The target is cytochrome b pre-mRNA-processing protein 3 from an unclassified Hyphomicrobiales bacterium, possibly just one domain of it.

Target sequence: MWPFVRRNRLAPVERLHDSIAALARDRDLFTKFGVADTFEGRFELLALHLALVLRRLADLPAPAADMAQDLTDLAFRRLDQGLREIGIGDMGVPKRMKGLAKHFYGRAAAYHAALASGDAGKLVEALRRNVFGGGAGDAEGLATRVAAVERRLSGLDLENLLTGLDLKNLLTPGLSGPEAGGTAAGGPR

Starting minibinder: MTEEEALERFYRRNPEKSDEVVTAGEIEALFGLDEDDLSAEEYIRALARYYEVALRVQRRRSR

Computed backbone of the complex, before any changes:
Amino acid sequence: MWPFVRRNRLAPVERLHDSIAALARDRDLFTKFGVADTFEGRFELLALHLALVLRRLADLPAPAADMAQDLTDLAFRRLDQGLREIGIGDMGVPKRMKGLAKHFYGRAAAYHAALASGDAGKLVEALRRNVFGGGAGDAEGLATRVAAVERRLSGLDLENLLTGLDLKNLLTPGLSGPEAGGTAAGGPR
Amino acid sequence: MTEEEALERFYRRNPEKSDEVVTAGEIEALFGLDEDDLSAEEYIRALARYYEVALRVQRRRSR
């Protein structure tokens, strides 16, 4: 425990991952936009939000590429752990993990192409297909949220991402200054 | 040849794909990645590396 202070600086990547996971489990995704609260729906939301952060990291200088690798490795280790905890047999987990990885990169490429095109309709279509299985749900509302998250991420540097910034704050419209973030109205000063 | 140089050559030969990140299948073909010869950890690590390089190359081309 004590020698841990000399270990690799994985804690910032762990915090970033946990922030992404928290953003991907925002209650509005299930209650407002209608994403199914199943393993599959949760995976699609995690894949979506992880893909957005990886897109941002690709624009940032070193060591952002190393952080993107570490972040992805961590995310898949956590998914592996989750599969084992729900009783997927040990012999089946490696094959399932390869399938999830291929699934993730197909999603990430689709979201990147949609965002790069600047065509909001492409993003809606990708979300309807991938997150809602082509069915009911508010893919248009989700697309608006995704575009807002992407816009806010574009203003963050690597230090912002790794210093424990709560990514849920990216969802707050009009958040502007420390005063806007204040909670107590009448504090003496 | 570096991964970055290989991807830049890919986009040069396929200009219609300038807005796209390479697919997992294209990564496998470009870099000789054989899913059957790798553990899940090795496969995922390789995909993560190649996807990050591909995305970085694509983003640079878009600037």

All structures and binding effects here were computed rather than measured, and could be mistaken.

The first variant put glutamine in place of Leu55, which lay in the binder's third helix against the target's Arg55, Ala58 and His112. The predicted association seemed to deteriorate relative to the starting design. Gln55 touched only Ala58, and the binder's Arg56 lost its hydrogen bonds to the backbone of the target's Ala58 and Leu60. A polar amide probably sat poorly here without a partner.

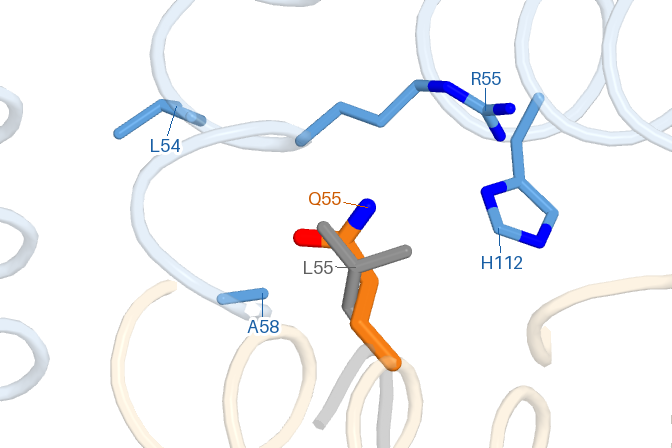
Glutamine in place of binder Leu55 near the target's Leu54, Arg55, Ala58 and His112, with the old side chain gray, the new one orange and target residues blue. Here and below, any dashes link polar atoms that lie close in one sampled model; the text goes by what most predictions agree on, which may be fewer bonds.

Next came proline in place of Ala24, a second-helix residue with no lasting hold on the target. The predicted affinity exceeded that of the starting design. Pro24 rested against the target's Lys102, Tyr105 and Gly106, and the binder's Val21 reached Ala109, although a hydrogen bond from the binder's Ala48 to Tyr105 was lost. The compact ring likely filled space over the glycine. This became the best design so far, and later variants carried Pro24.

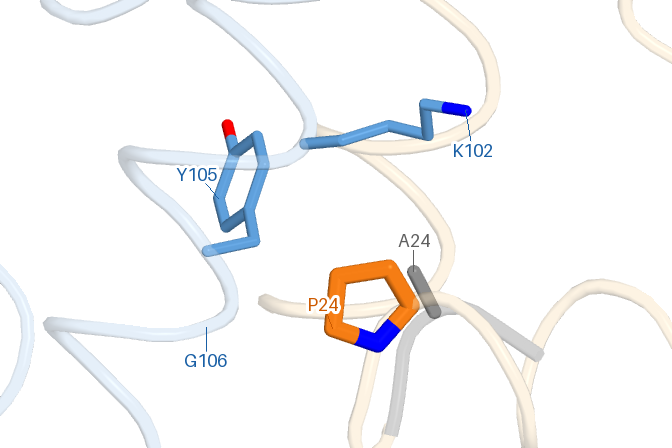
Proline in place of binder Ala24, with the target's Lys102, Tyr105 and Gly106.

Aspartate was then tried in place of the binder's Gln58, which both leaned on and hydrogen-bonded to the target's His112. Modelled binding was much weaker. Asp58 kept the hydrogen bond but not the packing, and the binder's Arg63 lost its salt bridge to the target's Asp59. The side chain was probably too short, and its charge may have been unwelcome near that aspartate.

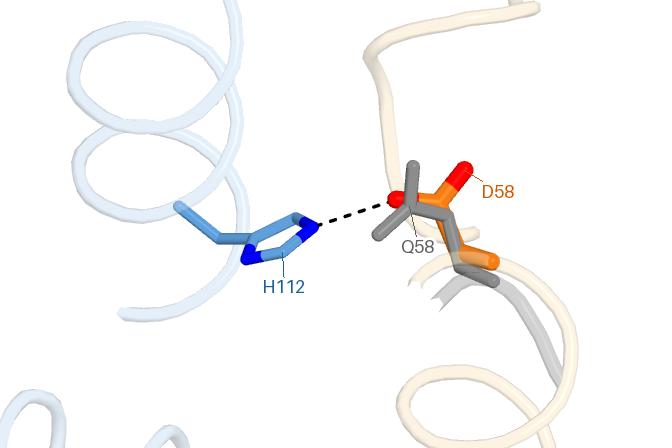
Aspartate in place of binder Gln58, with the target's His112.

Methionine went in place of Glu52, which touched the target's Ala65 from the third helix. The computed interaction kept about the strength of the best design so far. Met52 met the target's Leu54, Ala58 and Ala68 instead, while the binder's Val21 left Ala109. The new nonpolar contacts apparently brought no net gain, and Glu52 stayed.

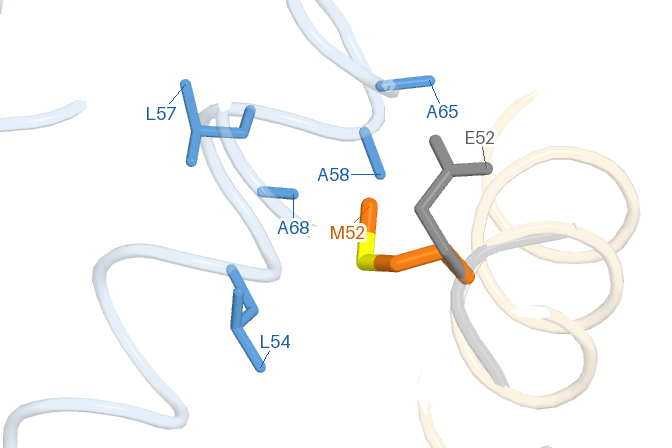
Methionine in place of binder Glu52, with the target's Leu54, Leu57, Ala58, Ala65 and Ala68.

Another variant had valine in place of Leu55, which by now touched the target's Leu54 as well as Arg55, Ala58 and His112. The predicted association seemed to hold. Val55 reached only Ala58, while the binder's Asp19 and Tyr51 picked up the target's Ser117 and Ala109, respectively. Glutamine had shed contacts too, so its polarity looked the likelier problem.

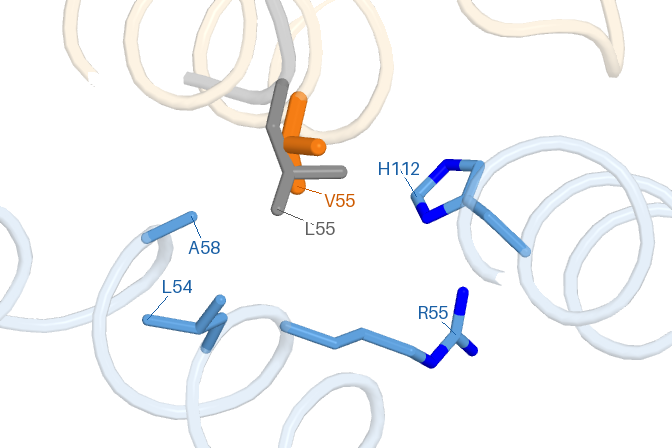
Valine in place of binder Leu55, with the target's Leu54, Arg55, Ala58 and His112.

Alanine in place of Leu55 probed the same patch. The expected affinity roughly equalled that of the best design so far. Ala55 only grazed the target's Ala58 and His112, and the binder's Tyr51 replaced Val21 against Ala109. Nonpolar character seemed to matter more here than size, and the leucine was retained.

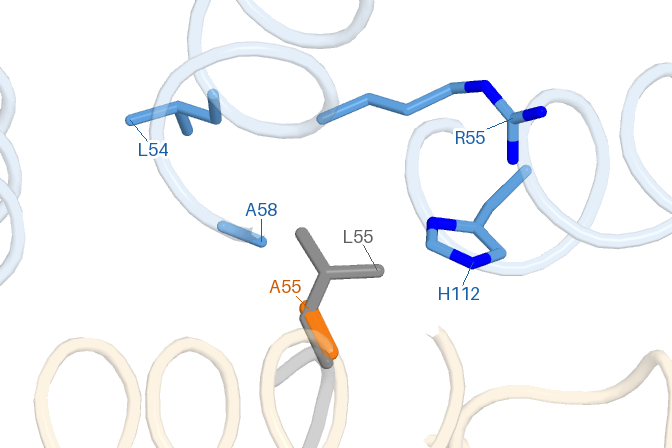
Alanine in place of binder Leu55, with the target's Leu54, Arg55, Ala58 and His112.

Proline was put in place of Glu35, a loop residue that lay against the target's Lys98, made a backbone hydrogen bond to it and formed a salt bridge with Lys102. Predicted binding was about the same. Pro35 preserved only the backbone bond, but the binder's Glu28 took over the salt bridge, which may have compensated.

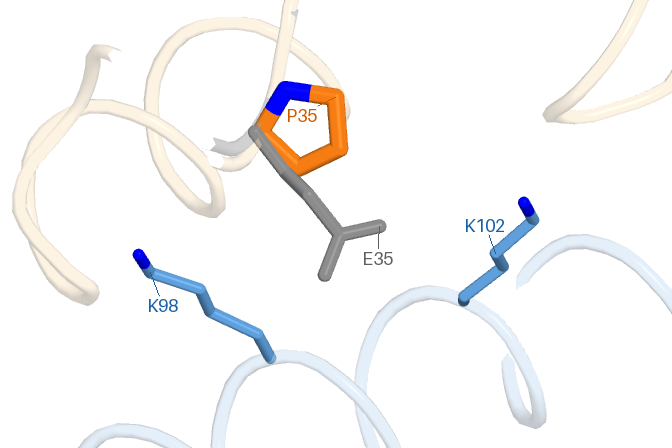
Proline in place of binder Glu35, with the target's Lys98 and Lys102.

Glutamate came in place of Asp19, a loop residue that brushed the target's His112, Ala113, Ala116 and Ser117. The modelled interaction stayed level with that of the best design so far. The longer Glu19 settled against Ala116, a contact probably too peripheral to matter.

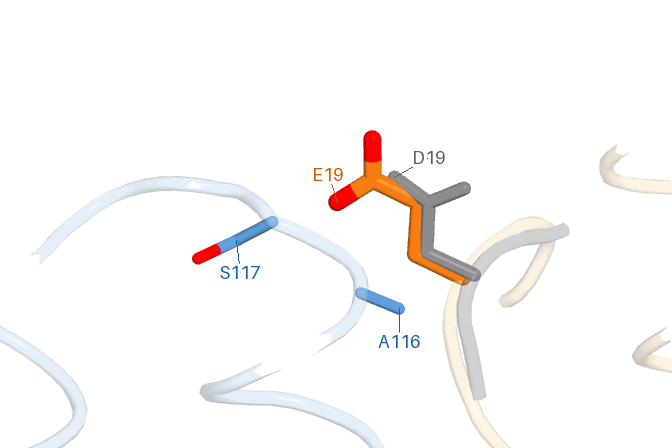
Glutamate in place of binder Asp19, with the target's Ala116 and Ser117.

Lysine was tried in place of Ala40, which sat early in the third helix against the target's Pro94 and Lys98. The association was predicted to hold. Lys40 touched the target's Pro94 and Met97 and made a salt bridge with Asp80, but also came close to Arg84. Attraction and repulsion may have cancelled.

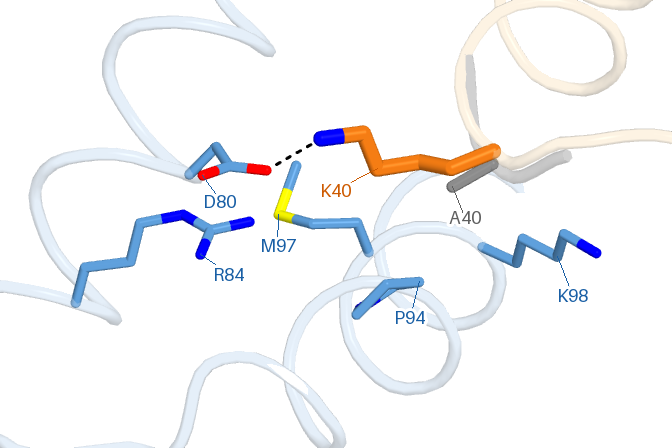
Lysine in place of binder Ala40, with the target's Asp80, Arg84, Pro94, Met97 and Lys98.

Serine in place of Glu52 shortened the side chain that rested on the target's Ala65. The computed affinity was close to that of the best design so far. Ser52 hardly reached Ala65, which suggested, together with the methionine result, that this position contributed little.

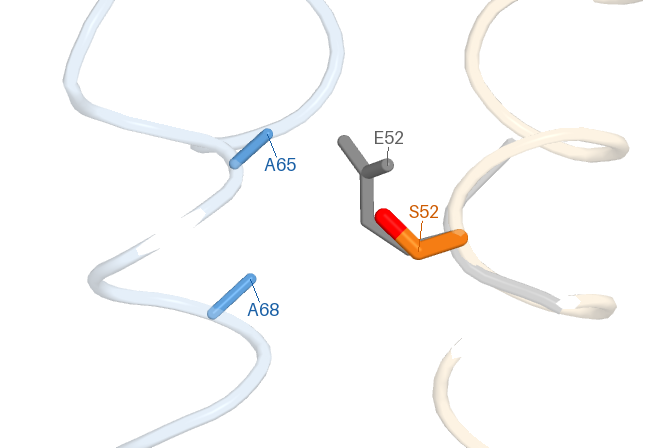
Serine in place of binder Glu52, with the target's Ala65 and Ala68.

Leucine then went in place of Asp19, with its light contacts to the target's His112, Ala113, Ala116 and Ser117. Predicted binding was essentially unchanged. Leu19 lay against Ala116 and Ser117, but this edge of the interface seemed indifferent to whether the side chain was acidic or greasy.

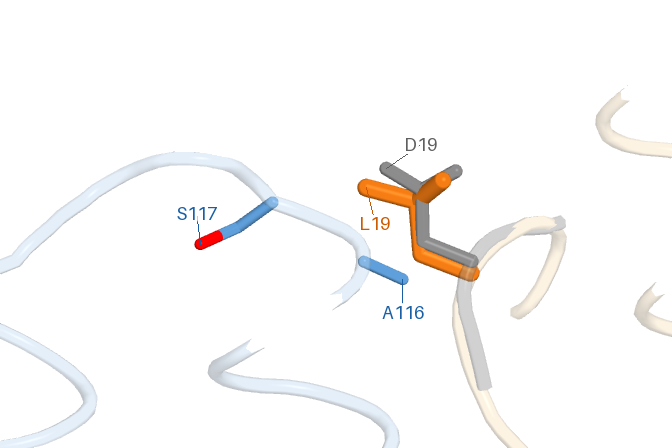
Leucine in place of binder Asp19, with the target's Ala116 and Ser117.

The next swap was serine in place of Gln58, the binder residue lying on and bonded to the target's His112. The modelled interaction lost strength against the best design so far. Like aspartate, Ser58 kept the hydrogen bond and gave up the packing. Glutamine's length therefore seemed to matter, and aspartate's larger penalty plausibly came from its charge.

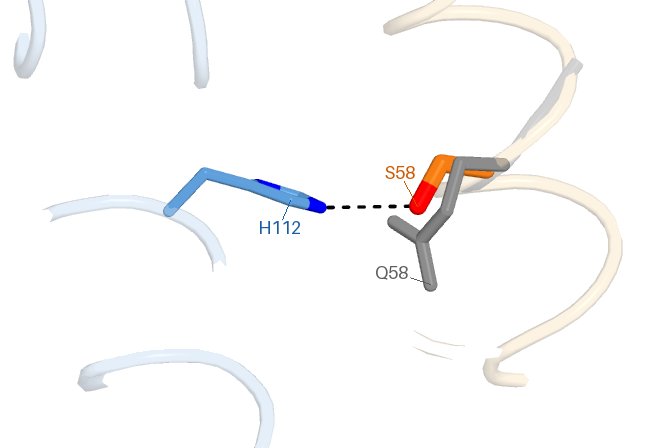
Serine in place of binder Gln58, with the target's His112.

Tyrosine was put in place of Glu28, a second-helix residue in glancing contact with the target's Lys102. The predicted association deteriorated sharply. Tyr28 found no stable partner on the target, and the binder's Ile44, Leu55 and Arg63 lost their contacts with Ala101, Arg55 and Asp59, respectively. Such scattered losses hinted that the bulky ring had shifted how the binder sat.

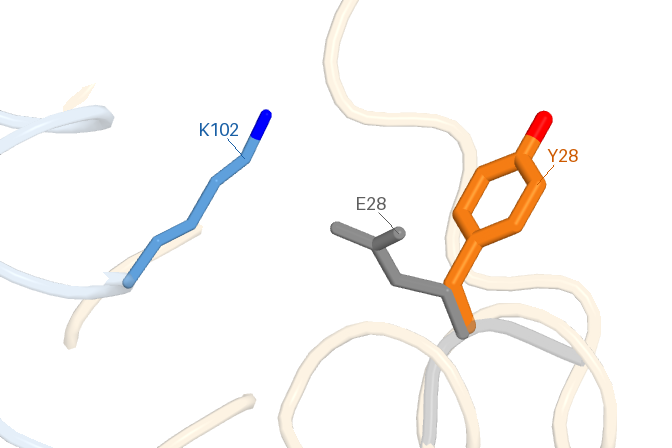
Tyrosine in place of binder Glu28, with the target's Lys102.

Tyrosine was also tried in place of Phe31, a second-helix residue that made no persistent contact with the target. The predicted affinity exceeded that of the best design so far. Tyr31 did not engage the target either, so the contacts did not explain the gain, though the added hydroxyl might have steadied the binder's own fold. This variant, with Pro24 and Tyr31, became the best design so far.

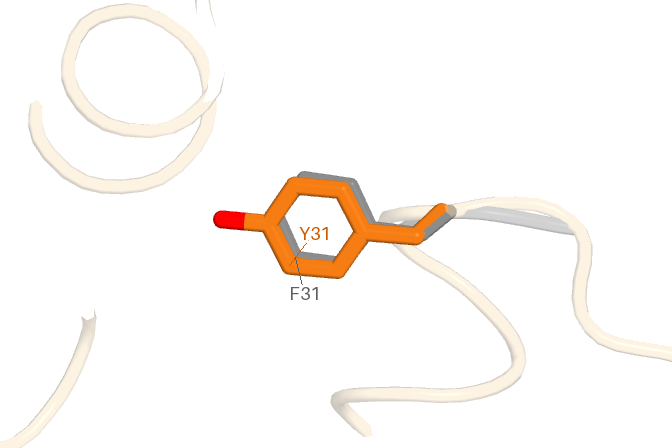
Tyrosine in place of binder Phe31, with no target residue near enough to be drawn.

On that background, asparagine went in place of Ser39, a loop residue that skimmed the target's Lys98. Computed binding was about the same. Asn39 was just as loosely engaged, and although the binder's Leu47 gained contact with Lys102, either small polar residue seemed to serve. Ser39 stayed.

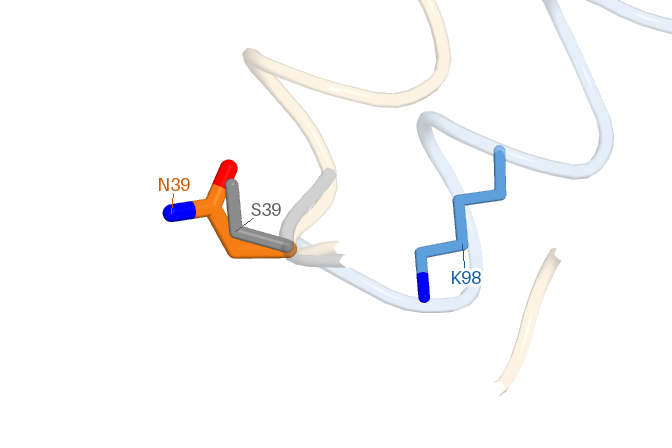
Asparagine in place of binder Ser39, with the target's Lys98.

Tyrosine in place of Ala40 revisited the site against the target's Pro94 and Lys98. The predicted interaction was weaker than that of the best design so far. Tyr40 kept those contacts, reached Met97 and hydrogen-bonded to Asp80, but the binder's Asp19 and Pro24 came away from the target's Ala116 and Gly106. Unlike the flexible lysine, a rigid ring may have levered the binder off those distant contacts.

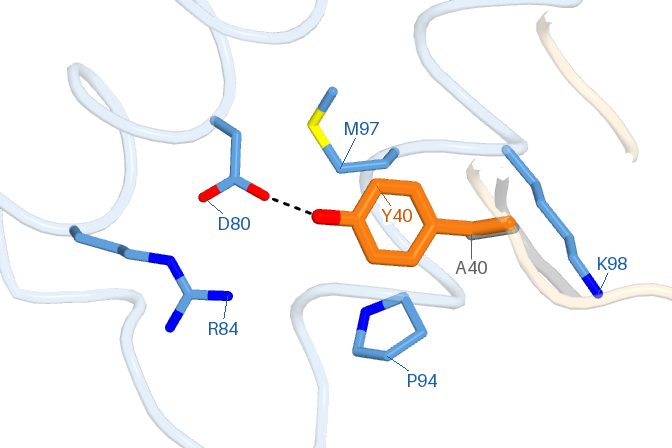
Tyrosine in place of binder Ala40, with the target's Asp80, Arg84, Pro94, Met97 and Lys98.

Glycine was put in place of the binder's Arg59, which lay against the target's His112 and formed a salt bridge with Asp59, despite the like charge of the target's Arg55 nearby. The modelled association deteriorated greatly. Gly59 held nothing on the target, the binder's Gln58 lost its hydrogen bond to His112, and its Asp19 and Val21 left Ala116 and Ala109. The swap likely removed an anchor and may also have loosened the end of the helix.

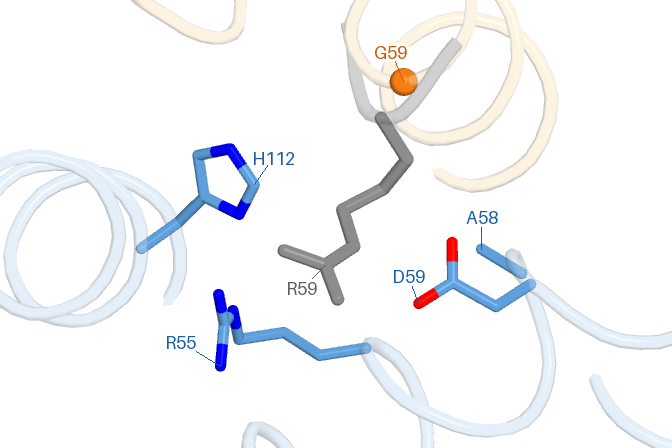
Glycine in place of binder Arg59, with the target's Arg55, Ala58, Asp59 and His112.

The best design overall carried proline in place of Ala24 and tyrosine in place of Phe31. It was predicted to bind far better than the starting design, with a confidently modelled interface.

Final sequence: MTEEEALERFYRRNPEKSDEVVTPGEIEALYGLDEDDLSAEEYIRALARYYEVALRVQRRRSR

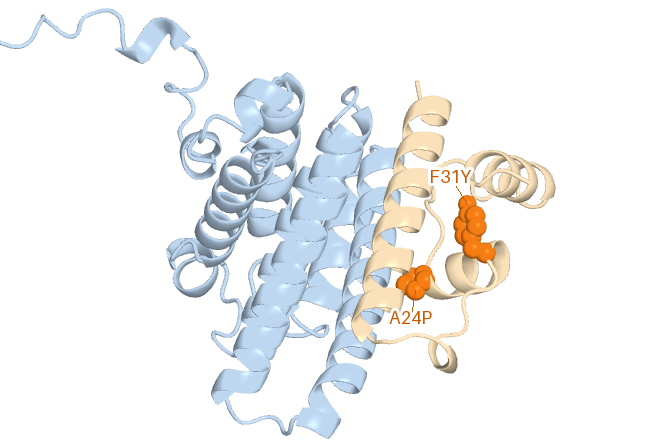
The final complex, with the target pale blue, the binder pale orange and the side chains that differ from the start as orange spheres.

Taken together, the predictions favored a binder whose third helix was anchored at the target's His112 and Asp59, by a glutamine at 58 long enough both to pack and to hydrogen-bond, and by an arginine at 59. Along that helix, nonpolar and aromatic side chains (Tyr43, Ile44, Leu47 and Tyr51) covered the target's Phe76, Met97, Lys98, Ala101, Tyr105 and Ala108. The binder's Arg45 paired with Asp73, and its Arg56 bonded to the target's backbone at Leu57, Ala58 and Leu60, though none of these residues was varied. Elsewhere on the binder, the predictions preferred proline at 24 over the target's Tyr105 and Gly106, tyrosine at 31, and a nonpolar residue at 55, where even alanine sufficed. Binder positions 19, 35, 39 and 52 tolerated the swaps tried, and added contacts alone did not guarantee a predicted gain. The computed results argued against glutamine at 55, short or acidic side chains at 58, glycine at 59, and a bulky tyrosine at 28 or 40.